Biochemist: The target is a prohead protease from unclassified Eubacteriales, possibly just one domain of it, and the binder is a nanobody. Residues are numbered sequentially along each chain, with no antibody scheme.

Target sequence: MNIKQIVNDTLSNDEQLTNLIGQNKIWFIKAPATENPFITFFIYDEYGKLYTDDIEEKTEYKVQVDIWSETDYTEIEERVVEVMENNNFTRASAQDFYEDDSNIYHKVLRYNYIKERGR

Starting nanobody: QVQLQQSGGGLVQAGGSLRLSCAASGRTDIVYTTGWFRQAPGKEREFVGGIILSVNITTYADSVRGRFTISRDDAKATVYLQMNSLKPEDTAVYYCATLFMPIRLKSAEDYDIWGQGTQVTVSS

Here is the predicted structure of the unmutated complex.
């Protein structure tokens, strides 16, 4: 299973999260015109972590999860953090932005994930 | 590798309009955010506006809000800055810049790739 599918399944299979934001609200990179709140995610780095005989045994991925909401996103953020950490994602950083011209909050959550070869 | 080619600009009277273009070439599939900056003589570059292309979210500096509009043509990998109701204080060299991340940042040092700059001069 590739990293895109792993992140998508991690977020989309969580019933508590989908109860908070609705169905079809989690998108890889590009979101269509949709009502907020919604989540996008992005894989911004990938590199070999461990090699044996020039075969990559572990790969580290750097993942950004974006929460977009016109209103308070605290419950959404707390659930995303719990879901990601329970599924072997390690939090690297977090930032908050407010986009005045679009009237939307943007929460940026960054995670590291180590994937082993073959699983 | 991404390169940004700017066009547009020139001399216009106060109250006039100009449209600047920022065309990306190369690995345009990884261009997620475009910012516009400007630099008047003797001043630092200041943020004018930006767009997070992946979610189509725009942001403007207070000094240009309501007068400037950012738009895009994805087929041409081009971002535009429409500048209306121009004032003499808008006179500057305008730069576009790109980030390989879907995040809005207002500081020039955070941007990865820059266009060559385009002079805009607004006469009174």
């Amino acid at each position: 299973m590739n990293i895109k599918q792993i992140v998508n399944d991690t977020l989309s299979n969580d019933e508590q999260l989908t109860n908070l934001i609705g169905q079809n609200k989690i998108w890889f990179i590009k979101a269509p015109a949709t009502e907020n709140p919604f989540i996008t995610f992005f894989i911004y780095d990938e590199y070999g972590k461990l090699y044996t005989d020039d075969i990559e045994e572990k790969t580290e991925y750097k993942v950004q999860v974006d929460i977009w909401s016109e209103t308070d996103y605290t419950e959404i953020e707390e659930r995303v953090v719990e879901v990601m950490e329970n599924n072997n994602f390690t939090r690297a950083s977090a930032q908050d932005f407010y986009e005045d011209d679009s009237n939307i909050y943007h929460k940026v959550l960054r995670y590291n994930y180590i994937k082993e070869r073959g699983r | 590798q991404v390169q940004l080619q700017q066009s547009g600009g020139g001399l216009v009277q106060a109250g006039g309009s100009l449209r600047l273009s920022c065309a990306a070439s190369g690995r345009t599939d990884i261009v997620y955010t475009t910012g516009w900056f400007r630099q008047a003589p003797g001043k630092e570059r200041e943020f004018v506006g930006g767009i997070i292309l992946s979610v189509n979210i725009t942001t403007y500096a207070d000094s240009v809000r309501g007068r400037f509009t950012i738009s895009r043509d994805d087929a041409k990998a081009t971002v535009y800055l429409q500048m209306n109701s121009l004032k003499p204080e808008d006179t500057a060299v305008y730069y576009c810049a790109t980030l390989f991340m879907p995040i809005r940042l207002k500081s020039a040092e955070d941007y990865d790739i820059w266009g060559q700059g385009t002079q805009v001069t607004v006469s009174s």

How does the starting design sit?

Structural biologist: All the structures and binding effects here are a model's predictions, presumably reasonable guesses rather than measurements. The nanobody lies across the target's strands, mostly using CDR2 and CDR3. Its Ile52, Val55 and Ile57 gather around the target's Trp68, while its Met101, Pro102, Ile103 and Leu105 cover the target's Phe42, Tyr44, Phe97 and Val108. Its Tyr32 and Ser54 meet a target loop at Ile29, and its Arg65 and Arg104 form salt bridges with the target's Asp101 and Glu99, respectively.

Biochemist: Take that as the template, meaning the best design so far. What is the expected outcome of Thr58Trp, in CDR2?

Structural biologist: Binding is likely improved. Threonine only grazes the target's Asp101 and Ser102, in a helical stretch. Tryptophan rests against Asp101, and its backbone hydrogen-bonds to Ser102, so the large ring may help seat the main chain. The binder's Thr59 also settles against the target's Glu99, although its Arg104 loses its contacts, salt bridge included. This mutant becomes the template.

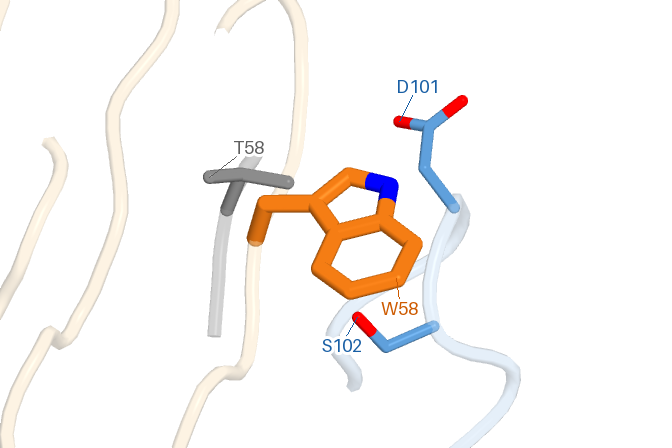
Thr58Trp beside the target's Asp101 and Ser102, with the old side chain in gray, the new one in orange and target residues in blue. The close-ups each come from a single predicted structure, whose polar contacts are dashed; the text follows the consensus of the predictions, so the two can differ.

Biochemist: Summarise the consequence of Ser54Arg, also in CDR2.

Structural biologist: Reduced binding is predicted. Like serine, arginine touches the target's Ile29 and Lys30 and makes a backbone hydrogen bond with Ala31. The binder's Thr59 no longer lies against Glu99, but the local contacts don't explain the drop. Perhaps a longer side chain is awkward against this loop.

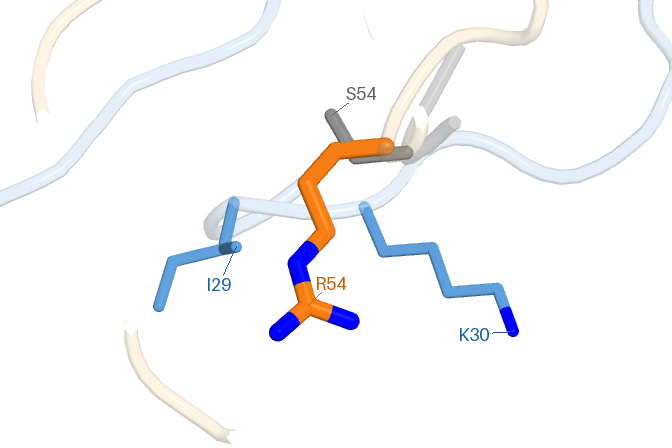
Ser54Arg with the target's Ile29 and Lys30.

Biochemist: How does Ile103Met, in CDR3, compare with the template?

Structural biologist: It probably matches it. In the current template, isoleucine just brushes the target's Gln64, His106 and Arg110. Methionine makes fuller contact with Arg110, but that apparently adds little. We keep isoleucine.

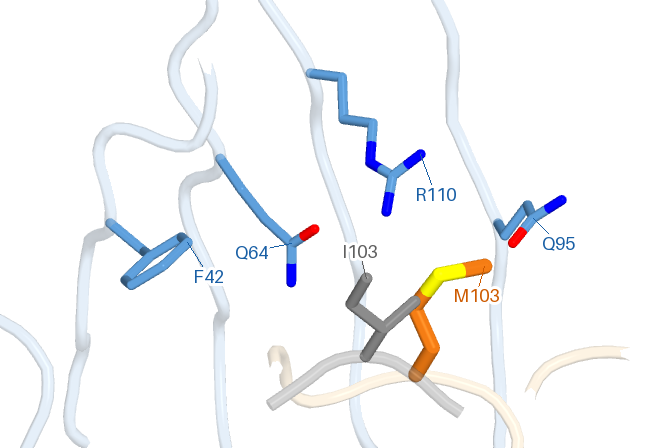
Ile103Met with the target's Phe42, Gln64, Gln95 and Arg110.

Biochemist: Consider Tyr32Glu, in CDR1. Does it raise, lower or preserve binding?

Structural biologist: It lowers predicted binding. The tyrosine ring leans on the target's Ile29 and Lys30, whereas glutamate finds no lasting contact, even with that lysine to pair with. The site seems to favor a broad ring over a negative charge, so tyrosine stays.

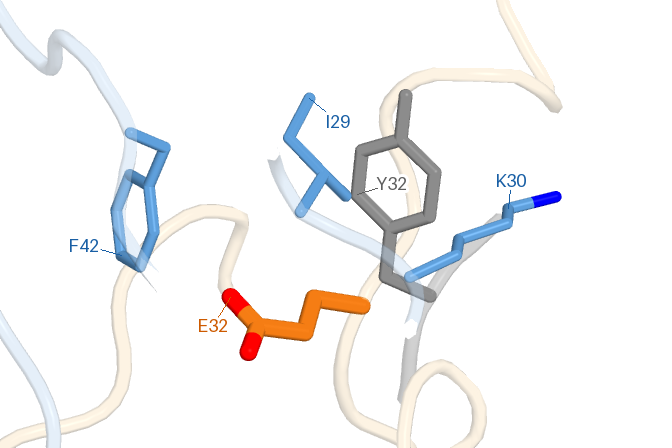
Tyr32Glu with the target's Ile29, Lys30 and Phe42.

Biochemist: Is binding worse or better with Trp58Ser?

Structural biologist: Worse, in the model. Serine hardly reaches the target's Asp101 and Ser102, and the backbone hydrogen bonds to Ser102 disappear. The binder's Thr59 exchanges its hydrogen bond to Asp101 for one to Glu99, its Ile103 meets Val108, and its Arg104 regains the salt bridge. None of that compensates, which suggests that tryptophan's bulk helps hold this segment in place.

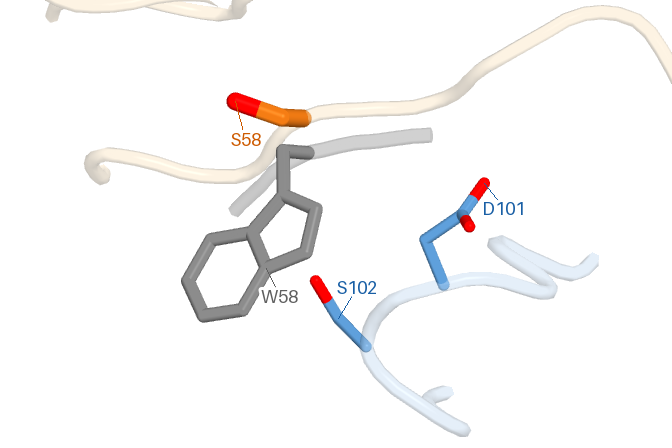
Trp58Ser with the target's Asp101 and Ser102.

Biochemist: And what should we expect from Trp58Tyr?

Structural biologist: Binding is likely impaired relative to the template. Tyrosine keeps a backbone hydrogen bond to the target's Ser102, but loses the backbone-to-backbone pairing and the contact with Asp101. The binder's Thr59 and Arg104 rearrange much as they do with serine. An aromatic ring alone seems insufficient, and the larger indole stays.

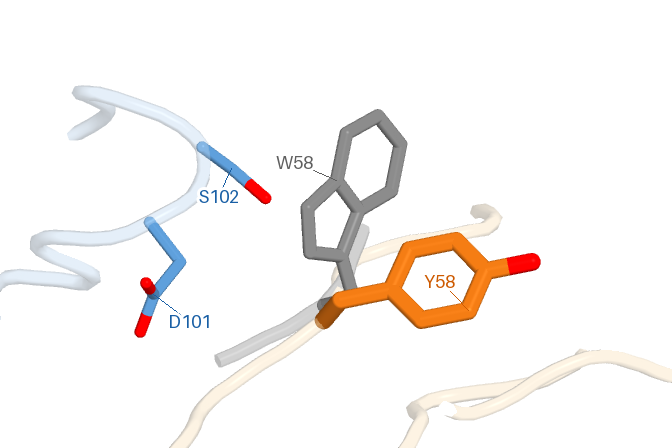
Trp58Tyr with the target's Asp101 and Ser102.

Biochemist: What does Ile103Tyr mean for binding?

Structural biologist: Enhanced binding is predicted. Where isoleucine makes only glancing contact, tyrosine lies against the target's Gln95, Phe97, Val108 and Arg110 and hydrogen-bonds to Gln95. A ring with a polar tip plausibly suits this mix of greasy and polar side chains. The binder's Thr59 also gains a hydrogen bond to the backbone of the target's Asp100. The template now carries Trp58 and Tyr103.

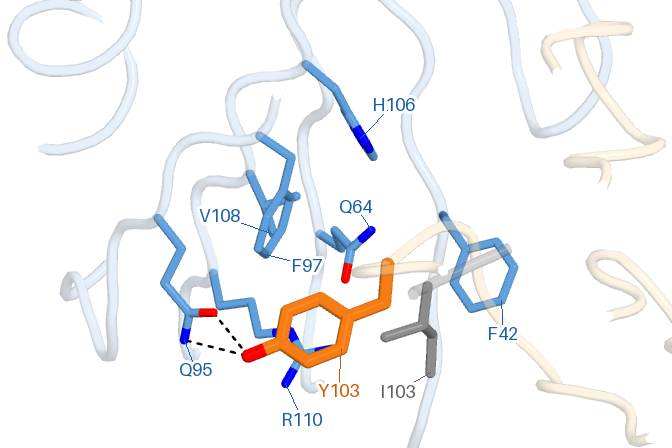
Ile103Tyr with the target's Phe42, Gln64, Gln95, Phe97, His106, Val108 and Arg110.

Biochemist: How does Ile57Asn, in CDR2, fare against that template?

Structural biologist: It probably underperforms it by a wide margin. Isoleucine nestles among the target's Trp68, Glu99, Ser102 and Ile104. Asparagine keeps these neighbors except Glu99, so the lost contact alone says little. More likely, an amide is costly to bury beside Trp68 and Ile104 when it gains no hydrogen bond to the target.

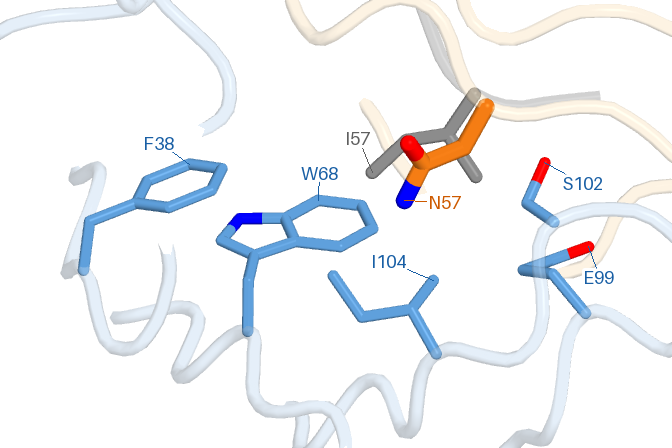
Ile57Asn with the target's Phe38, Trp68, Glu99, Ser102 and Ile104.

Biochemist: Does Tyr103Arg raise, lower or preserve binding?

Structural biologist: It lowers it sharply, by the prediction. The ring's contacts and the hydrogen bond to the target's Gln95 vanish, and the new positive charge sits near the target's Arg110, where repulsion is likely. Elsewhere, the binder's Ser54 leaves Ile29, its Thr59 loses the bond to Asp100, and a salt bridge between its Lys106 and that aspartate breaks.

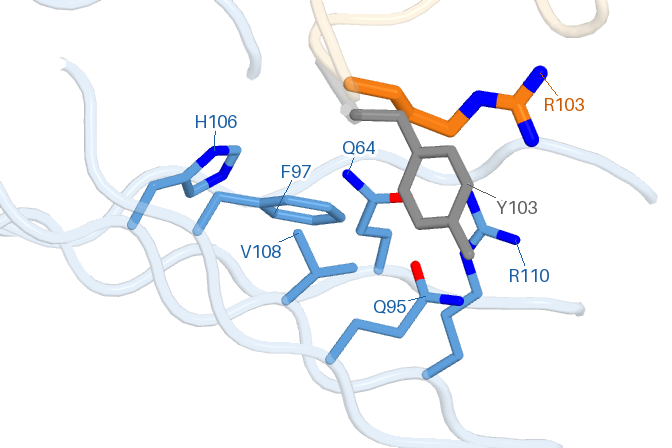
Tyr103Arg with the target's Gln64, Gln95, Phe97, His106, Val108 and Arg110.

Biochemist: Is Leu105Arg, further along CDR3, better or worse?

Structural biologist: Much worse, according to the model. Leucine in the template rests against the target's Glu99. Arginine might look like a natural partner for it, yet holds no stable contact. The binder's Thr59 and Arg104 bond to Glu99 instead, while its Ile52 leaves Trp68 and its Trp58 loses the backbone pairing with Ser102. Leucine may therefore help support CDR2 as well.

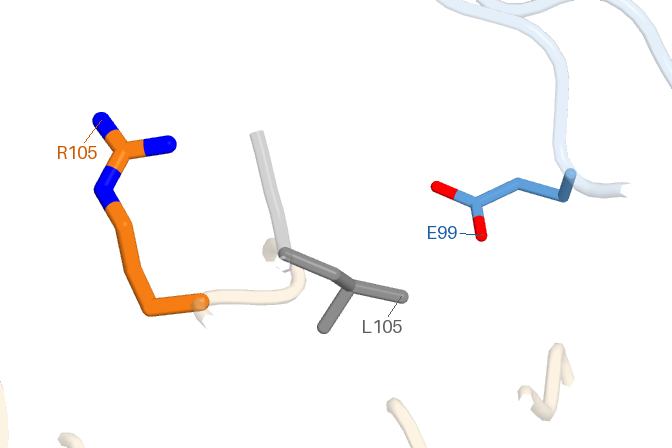
Leu105Arg with the target's Glu99.

Biochemist: What is the expected outcome of Ser54Trp?

Structural biologist: Binding is likely to be severely impaired. Tryptophan still touches the target's Ile29 and Lys30, but the backbone hydrogen bond with Ala31 is gone. I infer that the bulky ring stops the main chains from approaching as they do with serine.

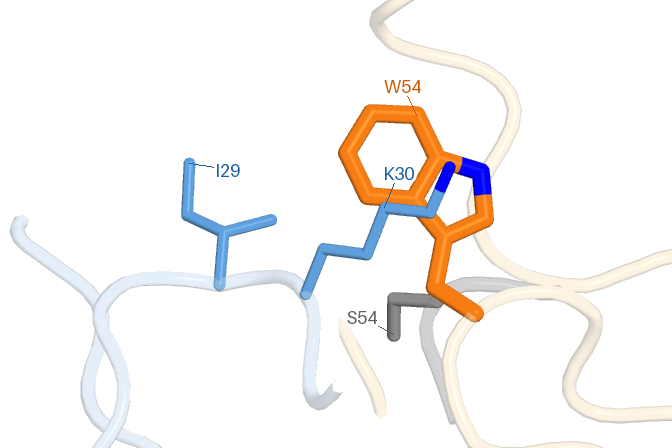
Ser54Trp with the target's Ile29 and Lys30.

Biochemist: Sum up the effect of Tyr103Lys.

Structural biologist: Greatly reduced binding is expected. Lysine merely skims the target's Arg110 and replaces neither the ring's contacts nor its hydrogen bond to Gln95. The binder's Ser54 also loses Ile29, and its Ile57 loses Ser102. As with arginine, a flexible, positive side chain seems poorly suited to this patch.

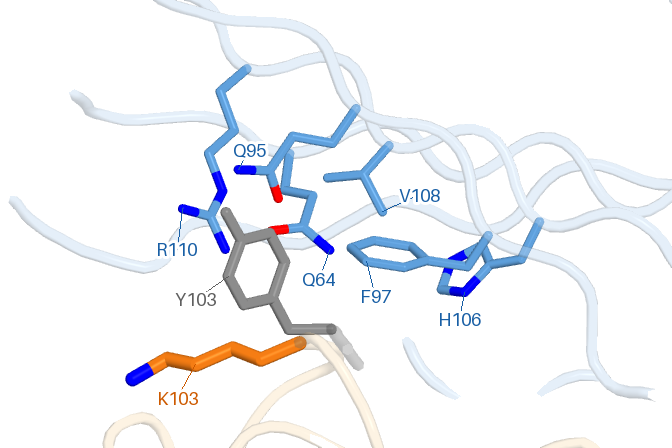
Tyr103Lys with the target's Gln64, Gln95, Phe97, His106, Val108 and Arg110.

Biochemist: How does Leu105Gly compare with the template?

Structural biologist: It probably falls far short. With no side chain, the position loses its hold on the target's Glu99. The binder's Arg104 pairs with that glutamate, but Trp58 again loses its backbone pairing with Ser102, and Thr59 loses contacts with Glu99 and Asp100. Since glycine and arginine cause similar disruption, leucine's nonpolar shape is probably what matters.

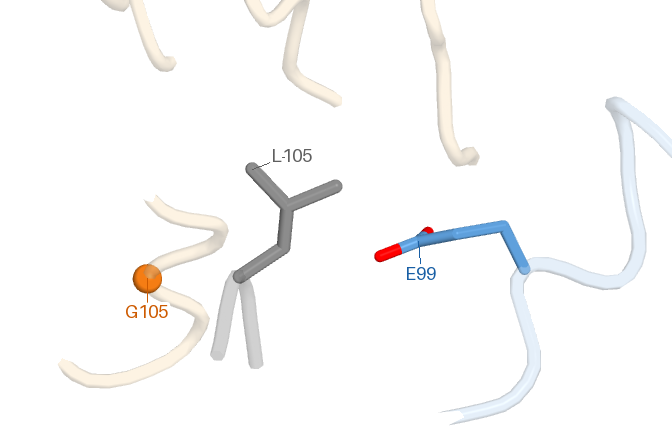
Leu105Gly with the target's Glu99.

Biochemist: Consider Ser54Gln. Which way does binding move?

Structural biologist: Down, in the prediction. Glutamine keeps the target's Lys30 and the backbone bond with Ala31, but loses Ile29, and the binder's Lys106 loses its salt bridge with Asp100. Glutamine is neutral, so charge cannot be the whole trouble at this position.

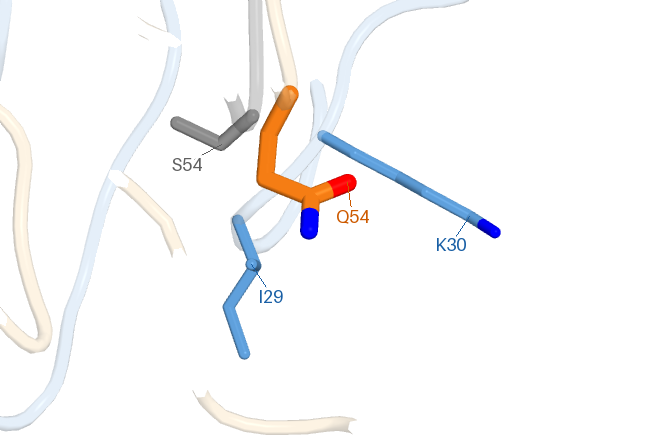
Ser54Gln with the target's Ile29 and Lys30.

Biochemist: Better or worse with Ser54His?

Structural biologist: It is predicted to be worse. Histidine retains all of serine's contacts and also reaches the target's Phe42, so the contacts don't account for the result. Every replacement here is larger than serine, which points to size as the common problem. Serine stays.

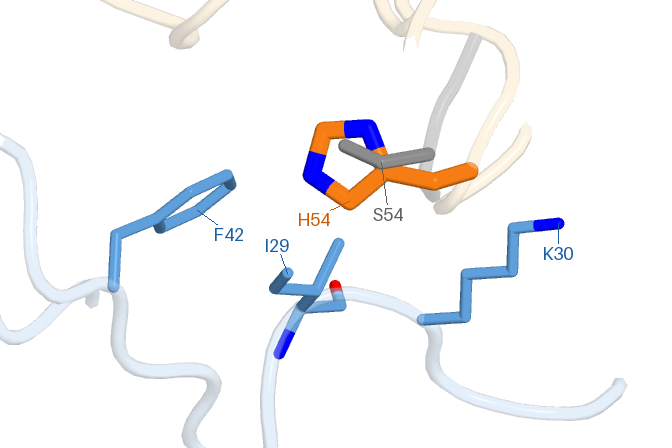
Ser54His with the target's Ile29, Lys30 and Phe42.

Biochemist: What should we expect from Thr59Asn, in CDR2?

Structural biologist: Binding is likely improved over the template. Threonine touches the target's Glu99 and hydrogen-bonds to Asp101 and the backbone of Asp100. Asparagine lies against Glu99 and Asp100, and hydrogen-bonds to Glu99 and the backbone of Asp101. Its amide, both donor and acceptor, may fit this acidic stretch better. The backbone of the binder's Leu105 gains a hydrogen bond to Glu99 too, though its Tyr103 loses contact with Arg110. The swap is kept.

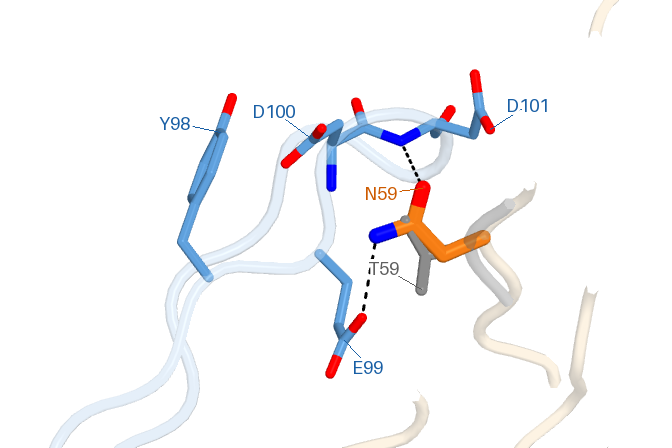
Thr59Asn with the target's Tyr98, Glu99, Asp100 and Asp101.

Biochemist: Which design is best overall?

Structural biologist: The one combining Thr58Trp, Ile103Tyr and Thr59Asn. It is predicted to bind far better than the starting nanobody, and its modelled interface is confident.

Final sequence: QVQLQQSGGGLVQAGGSLRLSCAASGRTDIVYTTGWFRQAPGKEREFVGGIILSVNIWNYADSVRGRFTISRDDAKATVYLQMNSLKPEDTAVYYCATLFMPYRLKSAEDYDIWGQGTQVTVSS

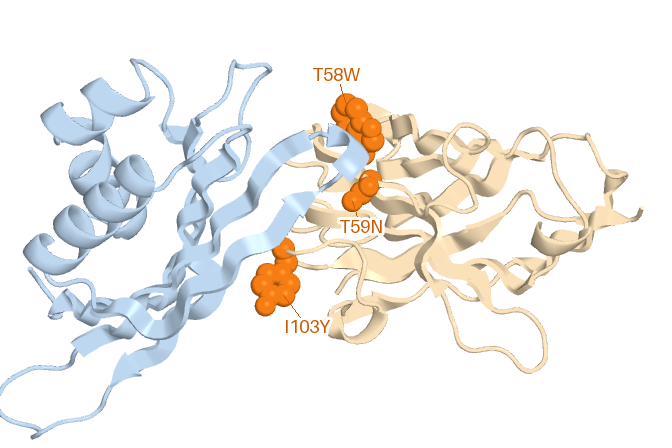
The whole final complex, with the target in pale blue, the binder in pale orange and the side chains that differ from the start as orange spheres.

Biochemist: So what does this target want from a binder?

Structural biologist: Along the target's stretch from Glu99 to Ser102, the predictions favor tryptophan at binder position 58, asparagine at 59 and leucine at 105, which combine close packing with hydrogen bonds. The binder's Arg65 and Lys106 add salt bridges there, though neither is varied. On the strands, they favor nonpolar isoleucine at 57, beside the target's Trp68, and tyrosine at 103, covering Phe97 and Val108 while bonding to Gln95. At the target's Ile29 loop, they favor tyrosine at 32 and a small serine at 54.

They disfavor larger side chains at binder position 54, smaller ones at 58, an amide at 57, an acid at 32, positive charge at 103, and arginine or glycine at 105. Restoring the salt bridge from the binder's Arg104 to Glu99 rescues no mutant in these predictions, so a close fit seems to count for more than that charge pair.